Mutating an antibody Fv against a TetR-family protein

The target is the TetR transcriptional regulator CgmR-like C-terminal domain-containing protein from Collimonas pratensis.

Target sequence (residues cited without a prefix): MVVAMIDDMFEHTRSLVEQAIKMEKDVPNTILRSMVRLTADVSGRMKDFSQGLFQSAVAEEPRVIEPFSQFYGDYWAKIVEEAQDPVRALMIWTSVEGLILLDSYKPPPYTHEQRNALVELLLVEATHA

Starting Fv (heavy chain H: and light chain L:, each numbered sequentially): VH: QVQLLESGAVLARPGTSVKISCKASGFIFTAFYLHWVKQRPGQGLEWIGGNLPFNNNQMYDPKFQGRVTITADTSTSTVFMELSSLRSEDTAVYYCARIFEVPTTYWGQGTLVTVSS VL: DIQMTQSPSSLSASVGDRVTITCKASQDISDFLSWYQQKPEKAPKSLIYYAYNLEDGVPSRFSGSGSGTDYTLTISSLQPEDFATYYCLQEFDVPFTFGGGTKVEIK

Predicted structure:
């Protein structure tokens, strides 16, 4: 039950990322830009699931770590292939993941205005990475 | 602070072309798609297409492909829409907008294009 | 192309009424749906993105709900300034498509 929920979540997330990538075919750093674009748009259901439910799922079924590692590993390899500066790409990607994590806090450590400004900056940085 | 300022109203004859513009300020122009949205008098909204100025990446609704070209000039931070072979149903207000997967959305004031039949 | 069927096309309501507007997509759009408000002679204004999230500055009387193919905009207590036309927009796949609009008139 829990493993099936986690697998469904990653299939859904992968579907969203692939759709975002498709809209920008032939744009440099498309994967990284797409991940940033999704953080501007995706919230609520996806964010609430990712951290709280994942921690509970891992405690109950450690095998859920495997698809999690595979998902991130697959996308990191593709991002490195695209980027001129992989360390800058890592900075941007970890900032995206940090936003997803911190969005789940009540309250988040930043205001709406600060979050929007950061996403705007990350999109600019991803475009030129 | 952010502004999308569109060019003025246009009166055109059927079969000709029109080119309208949208000047952007207050954000990094190259990093964001600018889109065009059509609205005929008393009608709903219709997406035409968009352009990412960084590399002139373009996307279009197939219904407009072949008659519409959306380009960008990074030196003036301006996006253009050129519509050719004008027909009476092209009479509309055309909005430029920074929308879709952005932290903040912005719209131009709209440009009325009138095609006299 | 993804078809967006919006209903009703128009409605009349009194200040304080609860108003609901629905959009049905021809396929699953995975919550990639926005709601826009447009007043006469003005550009559209974004109200809700990703089906549920209020844009900054949008009053809390506006809310979005739904999933898959069926989505709803709710105004919990209609105010005089809510007289406008409302549009849904799917942002899942190109071409992006709007619903036909719902004109809300205050009695």
């Amino acid at each position: 039950m829990v493993v099936a929920m986690i697998d469904d979540m990653f299939e859904h997330t992968r579907s969203l990322v692939e759709q975002a990538i498709k809209m920008e075919k032939d744009v440099p750093n498309t994967i990284l830009r797409s991940m940033v674009r999704l953080t501007a748009d995706v919230s609520g259901r996806m964010k609430d699931f990712s951290q709280g439910l994942f921690q509970s799922a891992v405690a109950e079924e450690p095998r859920v770590i495997e698809p999690f590692s595979q998902f991130y590993g697959d996308y990191w390899a593709k991002i490195v292939e695209e980027a001129q500066d992989p360390v800058r790409a890592l900075m941007i990607w970890t900032s995206v993941e940090g936003l997803i994590l911190l969005d789940s806090y009540k309250p988040p450590p930043y205001t709406h205005e600060q979050r929007n400004a950061l996403v705007e900056l990350l999109l600019v940085e991803a475009t030129h990475a | 602070q952010v502004q999308l300022l569109e060019s003025g109203a246009v009166l055109a004859r059927p079969g000709t072309s029109v080119k309208i513009s949208c000047k952007a300020s207050g954000f990094i122009f190259t990093a964001f798609y600018l889109h065009w949205v059509k609205q005929r008098p008393g009608q709903g909204l219709e997406w035409i297409g968009g352009n990412l100025p960084f590399n002139n990446n373009q996307m279009y609704d197939p219904k407009f492909q072949g008659r519409v070209t959306i380009t960008a000039d990074t030196s003036t931070s301006t996006v253009f829409m050129e519509l050719s072979s004008l027909r009476s149903e092209d009479t509309a207000v055309y909005y430029c907008a920074r929308i879709f997967e952005v932290p903040t959305t912005y719209w131009g004031q709209g440009t009325l294009v009138t095609v006299s039949s | 192309d993804i078809q967006m069927t919006q209903s009703p096309s128009s409605l009349s309501a009194s200040v304080g009424d609860r108003v609901t507007i629905t959009c049905k997509a021809s396929q699953d759009i995975s919550d990639f749906l926005s709601w826009y408000q447009q007043k006469p002679e003005k550009a559209p204004k974004s109200l809700i993105y990703y089906a549920y999230n209020l844009e900054d500055g949008v009053p809390s009387r506006f809310s979005g709900s739904g999933s898959g193919t069926d989505y709803t905009l709710t105004i919990s207590s209609l105010q005089p300034e809510d007289f406008a036309t409302y549009y849904c927009l799917q942002e899942f796949d190109v071409p992006f498509t709007f619903g036909g609009g719902t004109k809300v008139e205050i009695k």

All structures and outcomes here are computed predictions, not measurements.

What is the expected affinity change for the L:Y50M/L:Y52F/L:D93S variant?

Result: None to speak of. L:M50 rests against D41 where the tyrosine met V42, and L:F52 stays against R45 but loses the hydrogen bond to it. Position L:93 only grazes the target either way. The starting design remains the current lead.

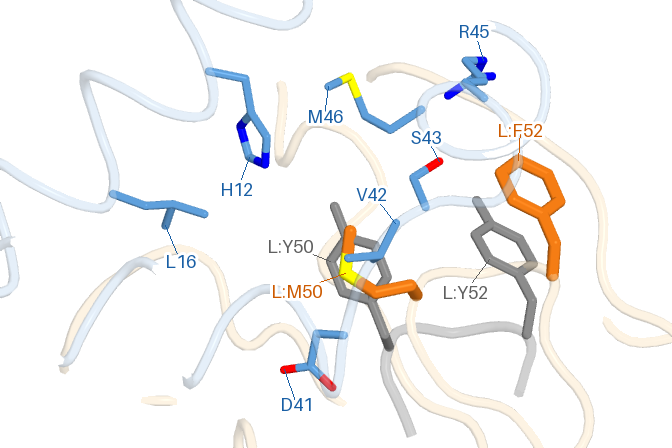
L:Y50M/L:Y52F near D41, V42 and R45, with old side chains gray, new ones orange and target residues blue. Each close-up shows one of several predicted models, with close polar atoms joined by dashes; the text counts only contacts that most of the models share.

Is the L:S30F version predicted to bind better than the current lead?

Result: Yes, it is the better predicted binder. The serine only brushes H12 and L16, whereas the phenylalanine packs against S15. Covering more of this helix plausibly outweighs the loss of the salt bridge from H:E101 to R37. This variant becomes the current lead.

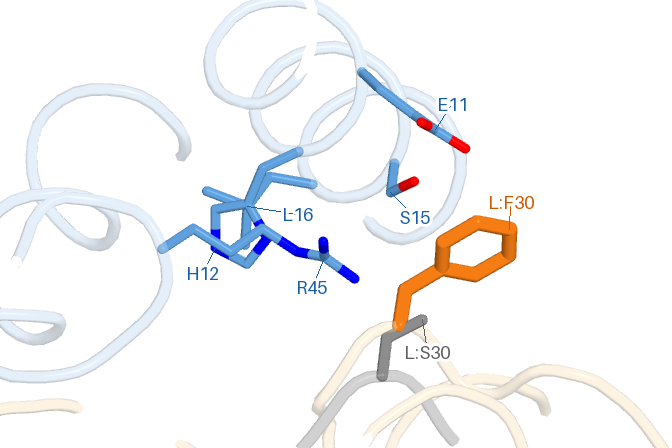
L:S30F beside H12, S15 and L16.

What is H:I28V likely to do to predicted binding?

Result: Likely nothing. Valine is one carbon smaller than isoleucine but still reaches V124, so that carbon seems dispensable. The mutation is not kept.

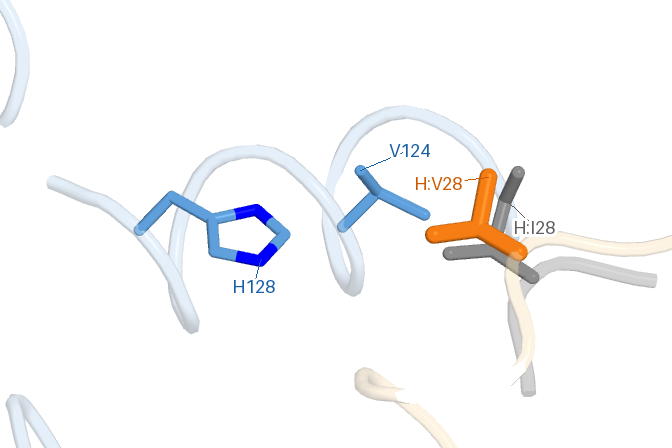
H:I28V with V124 and H128.

Is L:Y52F predicted to be harmful or helpful?

Result: Neither, apparently. In the current lead this CDR-L2 tyrosine lies against S43, while phenylalanine makes no lasting contact. The S43 contact seems to be worth little, and the lead is unchanged.

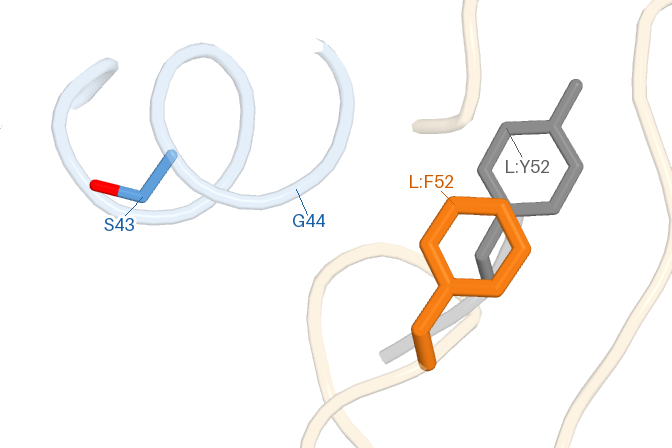
L:Y52F near S43 and G44.

Assume H:I28V/L:E91M/L:V94L is introduced. Is binding predicted to drop?

Result: No, it is predicted to rise. In CDR-L3, L:E91 has no stable contact, but L:M91 hydrogen-bonds to Q19 through its backbone. L:L94 touches M23 more lightly than the valine does, and H:V28 keeps V124.

Since H:I28V alone is neutral, the gain probably comes from the light chain. Removing a negative charge that sits near D41 in the starting design may help. All three mutations enter the current lead.

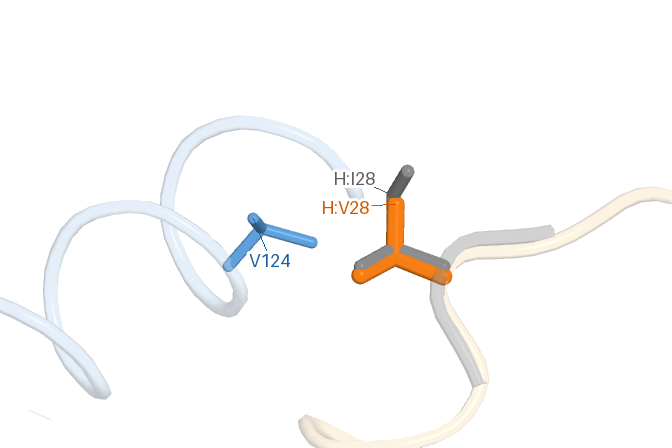
H:I28V beside V124.

What affinity change is expected for L:Y52S/L:N53Q?

Result: Essentially none. L:S52 gives up the packing against S43 and G44. L:N53 hydrogen-bonds to D41 and the backbone of V42 and S43, whereas the longer glutamine merely skims A40 and G44. The contacts do not explain why these losses cost so little. The current lead stays.

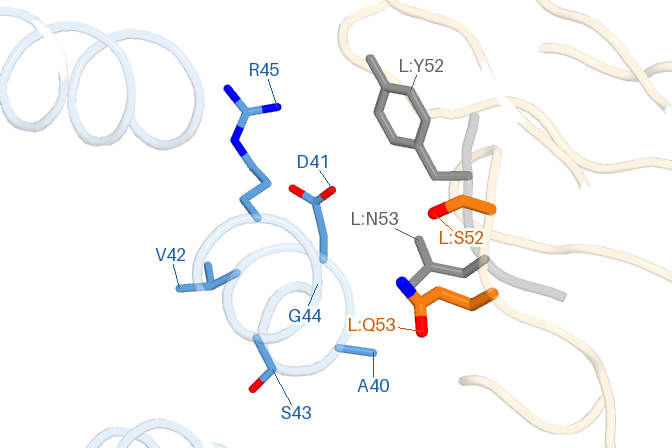
L:Y52S/L:N53Q along the stretch from A40 to R45.

Is the H:V28S/L:D31E version a better predicted binder than the current lead?

Result: No, they are on par. Even serine at H:28 touches V124, and glutamate at L:31 preserves the negative charge and the salt bridge to R45. Neither mutation is carried forward.

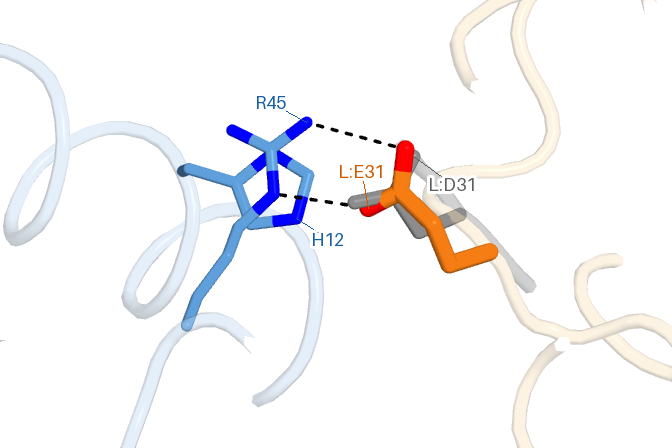
L:D31E with H12 and R45.

What is H:F32G/L:N53V/L:F92D expected to do to binding?

Result: Diminish it greatly. Glycine removes the CDR-H1 ring that lies across E120, L123 and V124, and neighboring H:V28 and H:A31 also lose V124. Valine cannot make the side-chain hydrogen bonds of L:N53. L:D92 trades packing against Q19 for a salt bridge and a backbone hydrogen bond to K22.

Lost hydrophobic packing is a plausible cause, though no single mutation can be blamed. The variant is dropped.

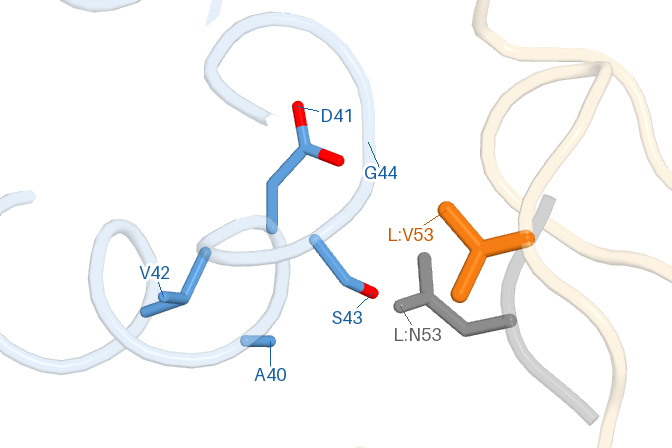
L:N53V near D41, V42, S43 and G44.

Is H:F32W/H:Y33F/H:N57Y harmful or helpful in the prediction?

Result: Very harmful, apparently. In the current lead, H:F32 covers E120, L123 and V124, H:Y33 meets M23 and E24, and H:N57 touches V27 and hydrogen-bonds to the M23 backbone. The variant cannot be placed reliably on the target, so its contacts are unknown and crowding by the larger rings is only a guess. The lead stands.

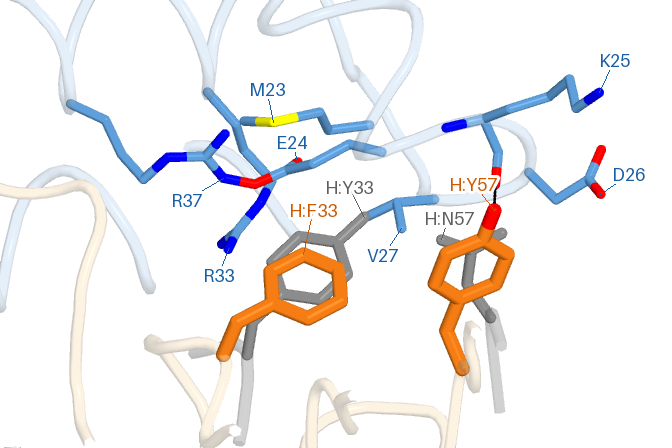
H:Y33F/H:N57Y with M23, E24 and V27.

Suppose H:P103H/L:F32P is introduced. Is binding predicted to fall?

Result: No, it is predicted to rise. In CDR-H3, H:P103 touches A40 and N116. Histidine keeps N116 and adds packing and a hydrogen bond to E120, a bond proline cannot donate. Next to it, H:V102 settles against V36, V119 and E120. In CDR-L1, L:P32 retains L16 but loses the ring's contacts with S15 and Q19.

The closer fit of CDR-H3 may explain the gain, although neither mutation is tested alone. Both join the current lead.

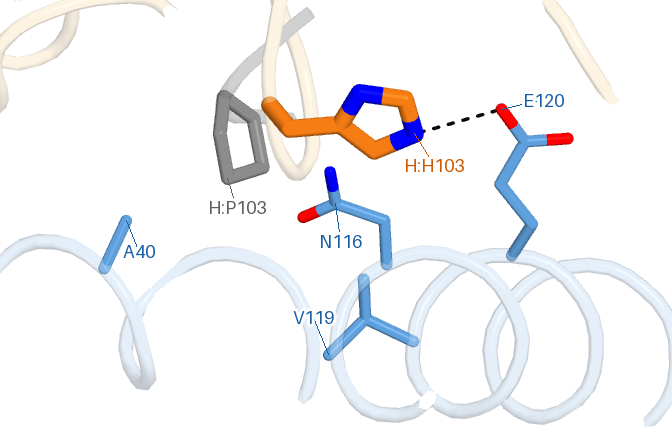
H:P103H among A40, N116, V119 and E120.

What is the expected affinity change for L:L94V?

Result: None to speak of. Both hydrophobic side chains rest on M23, and the current lead keeps leucine. With this reversal and H:I28V both neutral, L:E91M is the likeliest source of that trio's earlier gain.

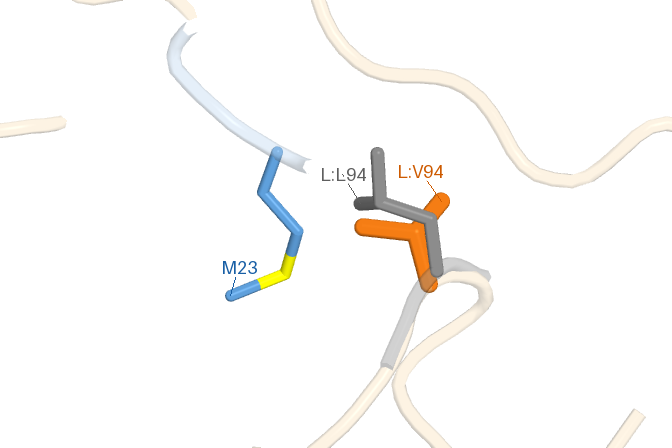
L:L94V beside M23.

Is the L:N53F version predicted to bind better than the current lead?

Result: No, it is a poorer predicted binder. The ring lies against A40 and G44 but cannot replace the asparagine's hydrogen bond, now made to the A40 backbone. CDR-H3 contacts also shift: H:F100 gains V119 and L123, while H:E101 loses its R33 salt bridge and H:V102 loses V36. Given that glutamine is tolerated earlier, L:53 seems to prefer a polar amide. The asparagine stays.

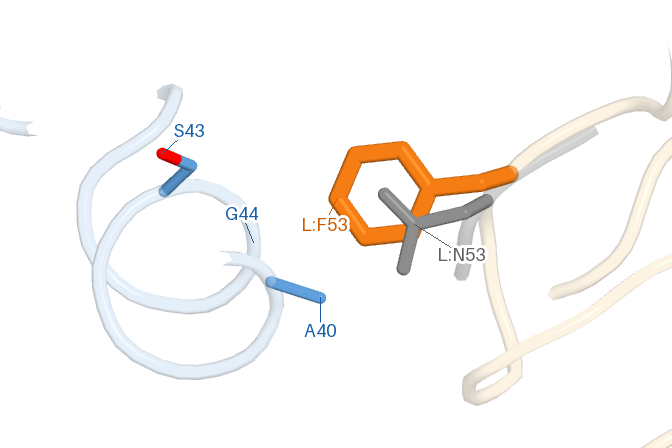
L:N53F with A40, S43 and G44.

What is L:N53V/L:F92N likely to do to predicted binding?

Result: Likely diminish it sharply. L:V53 loses the hydrogen bond to A40. L:F92 packs against L16 and Q19 and bonds to Q19 through its backbone, whereas asparagine only brushes them. The salt bridge from H:E101 to R33 also goes. Loosening two light-chain contact points together may explain the size of the drop. The current lead is retained.

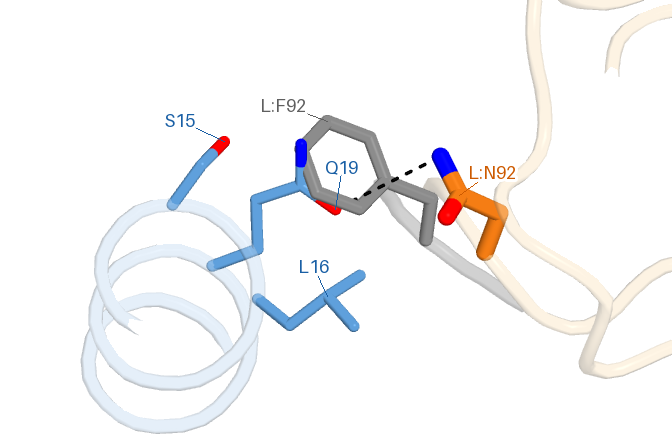
L:F92N near S15, L16 and Q19.

Is H:N57V/L:N53L expected to be harmful or helpful?

Result: Strongly harmful, apparently. H:V57 keeps V27 and adds D26, while L:L53 touches A40 without the hydrogen bond. Elsewhere, H:M59 loses M23, H:V102 loses V36 and L:Y49 loses A40. This fits a preference for an amide at L:53, though H:N57V may share the blame. Neither is kept.

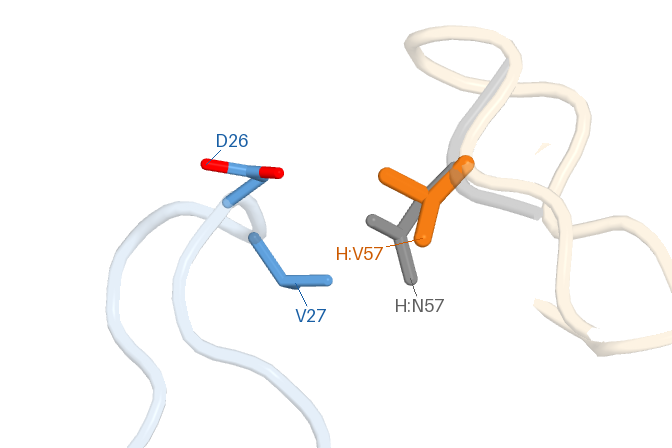
H:N57V beside D26 and V27.

Assume L:F30A/L:D31N is introduced. Is binding predicted to drop?

Result: Yes, it is predicted to drop. Alanine keeps L16 but loses the packing against H12 and S15 and the backbone hydrogen bond to H12. Neutral L:N31 avoids a like charge near D41 but forfeits the R45 salt bridge. Those losses, along with the bridge from H:E101 to R33, seem to outweigh any relief from repulsion. The current lead stays.

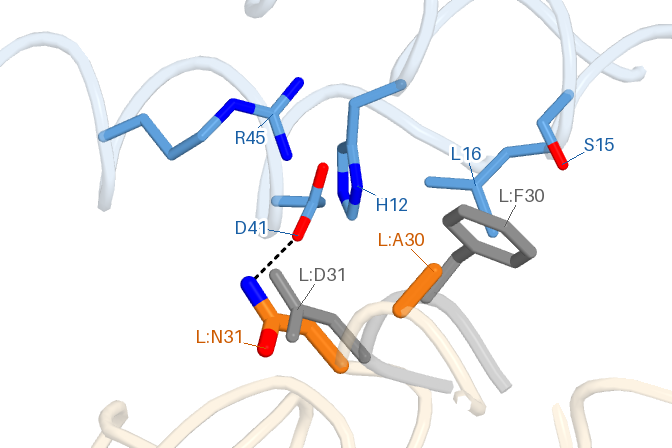
L:F30A/L:D31N with H12, S15, L16, D41 and R45.

The best design overall carries H:I28V/H:P103H/L:S30F/L:F32P/L:E91M/L:V94L and is predicted to bind far better than the starting Fv.

Final sequence: VH: QVQLLESGAVLARPGTSVKISCKASGFVFTAFYLHWVKQRPGQGLEWIGGNLPFNNNQMYDPKFQGRVTITADTSTSTVFMELSSLRSEDTAVYYCARIFEVHTTYWGQGTLVTVSS VL: DIQMTQSPSSLSASVGDRVTITCKASQDIFDPLSWYQQKPEKAPKSLIYYAYNLEDGVPSRFSGSGSGTDYTLTISSLQPEDFATYYCLQMFDLPFTFGGGTKVEIK

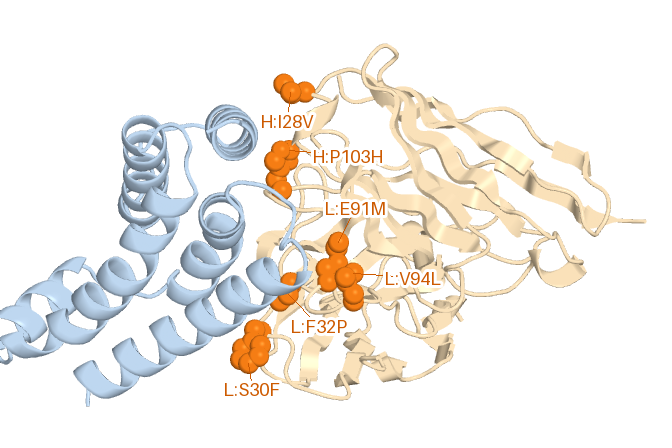
The final complex, with the target pale blue, the binder pale orange and side chains that differ from the start as orange spheres.

What does this target want from a binder?

The predictions favor aromatic rings against its helices: L:F30 on H12, S15 and L16, L:F92 on L16 and Q19, and H:F32 on E120, L123 and V124. Of these, only L:F30 is supported by a single mutation. They also favor H:H103 bonding to E120, in combination with L:P32, and probably methionine over glutamate at L:91.

Among polar contacts, the favored design has an amide at L:53 beside the A40 backbone. It also pairs opposite charges: L:D31 with R45, H:E101 with R33 and R37, and H:R98 with E120. Positions H:28, L:52 and L:94 tolerate the substitutions tried, and L:31 accepts either acid.

The predictions disfavor hydrophobic residues at L:53. Judging from combined mutations, they also disfavor removing the rings at H:32 or L:92, shrinking L:30 while neutralizing L:31, and replacing H:F32 with tryptophan or H:N57 with valine or tyrosine.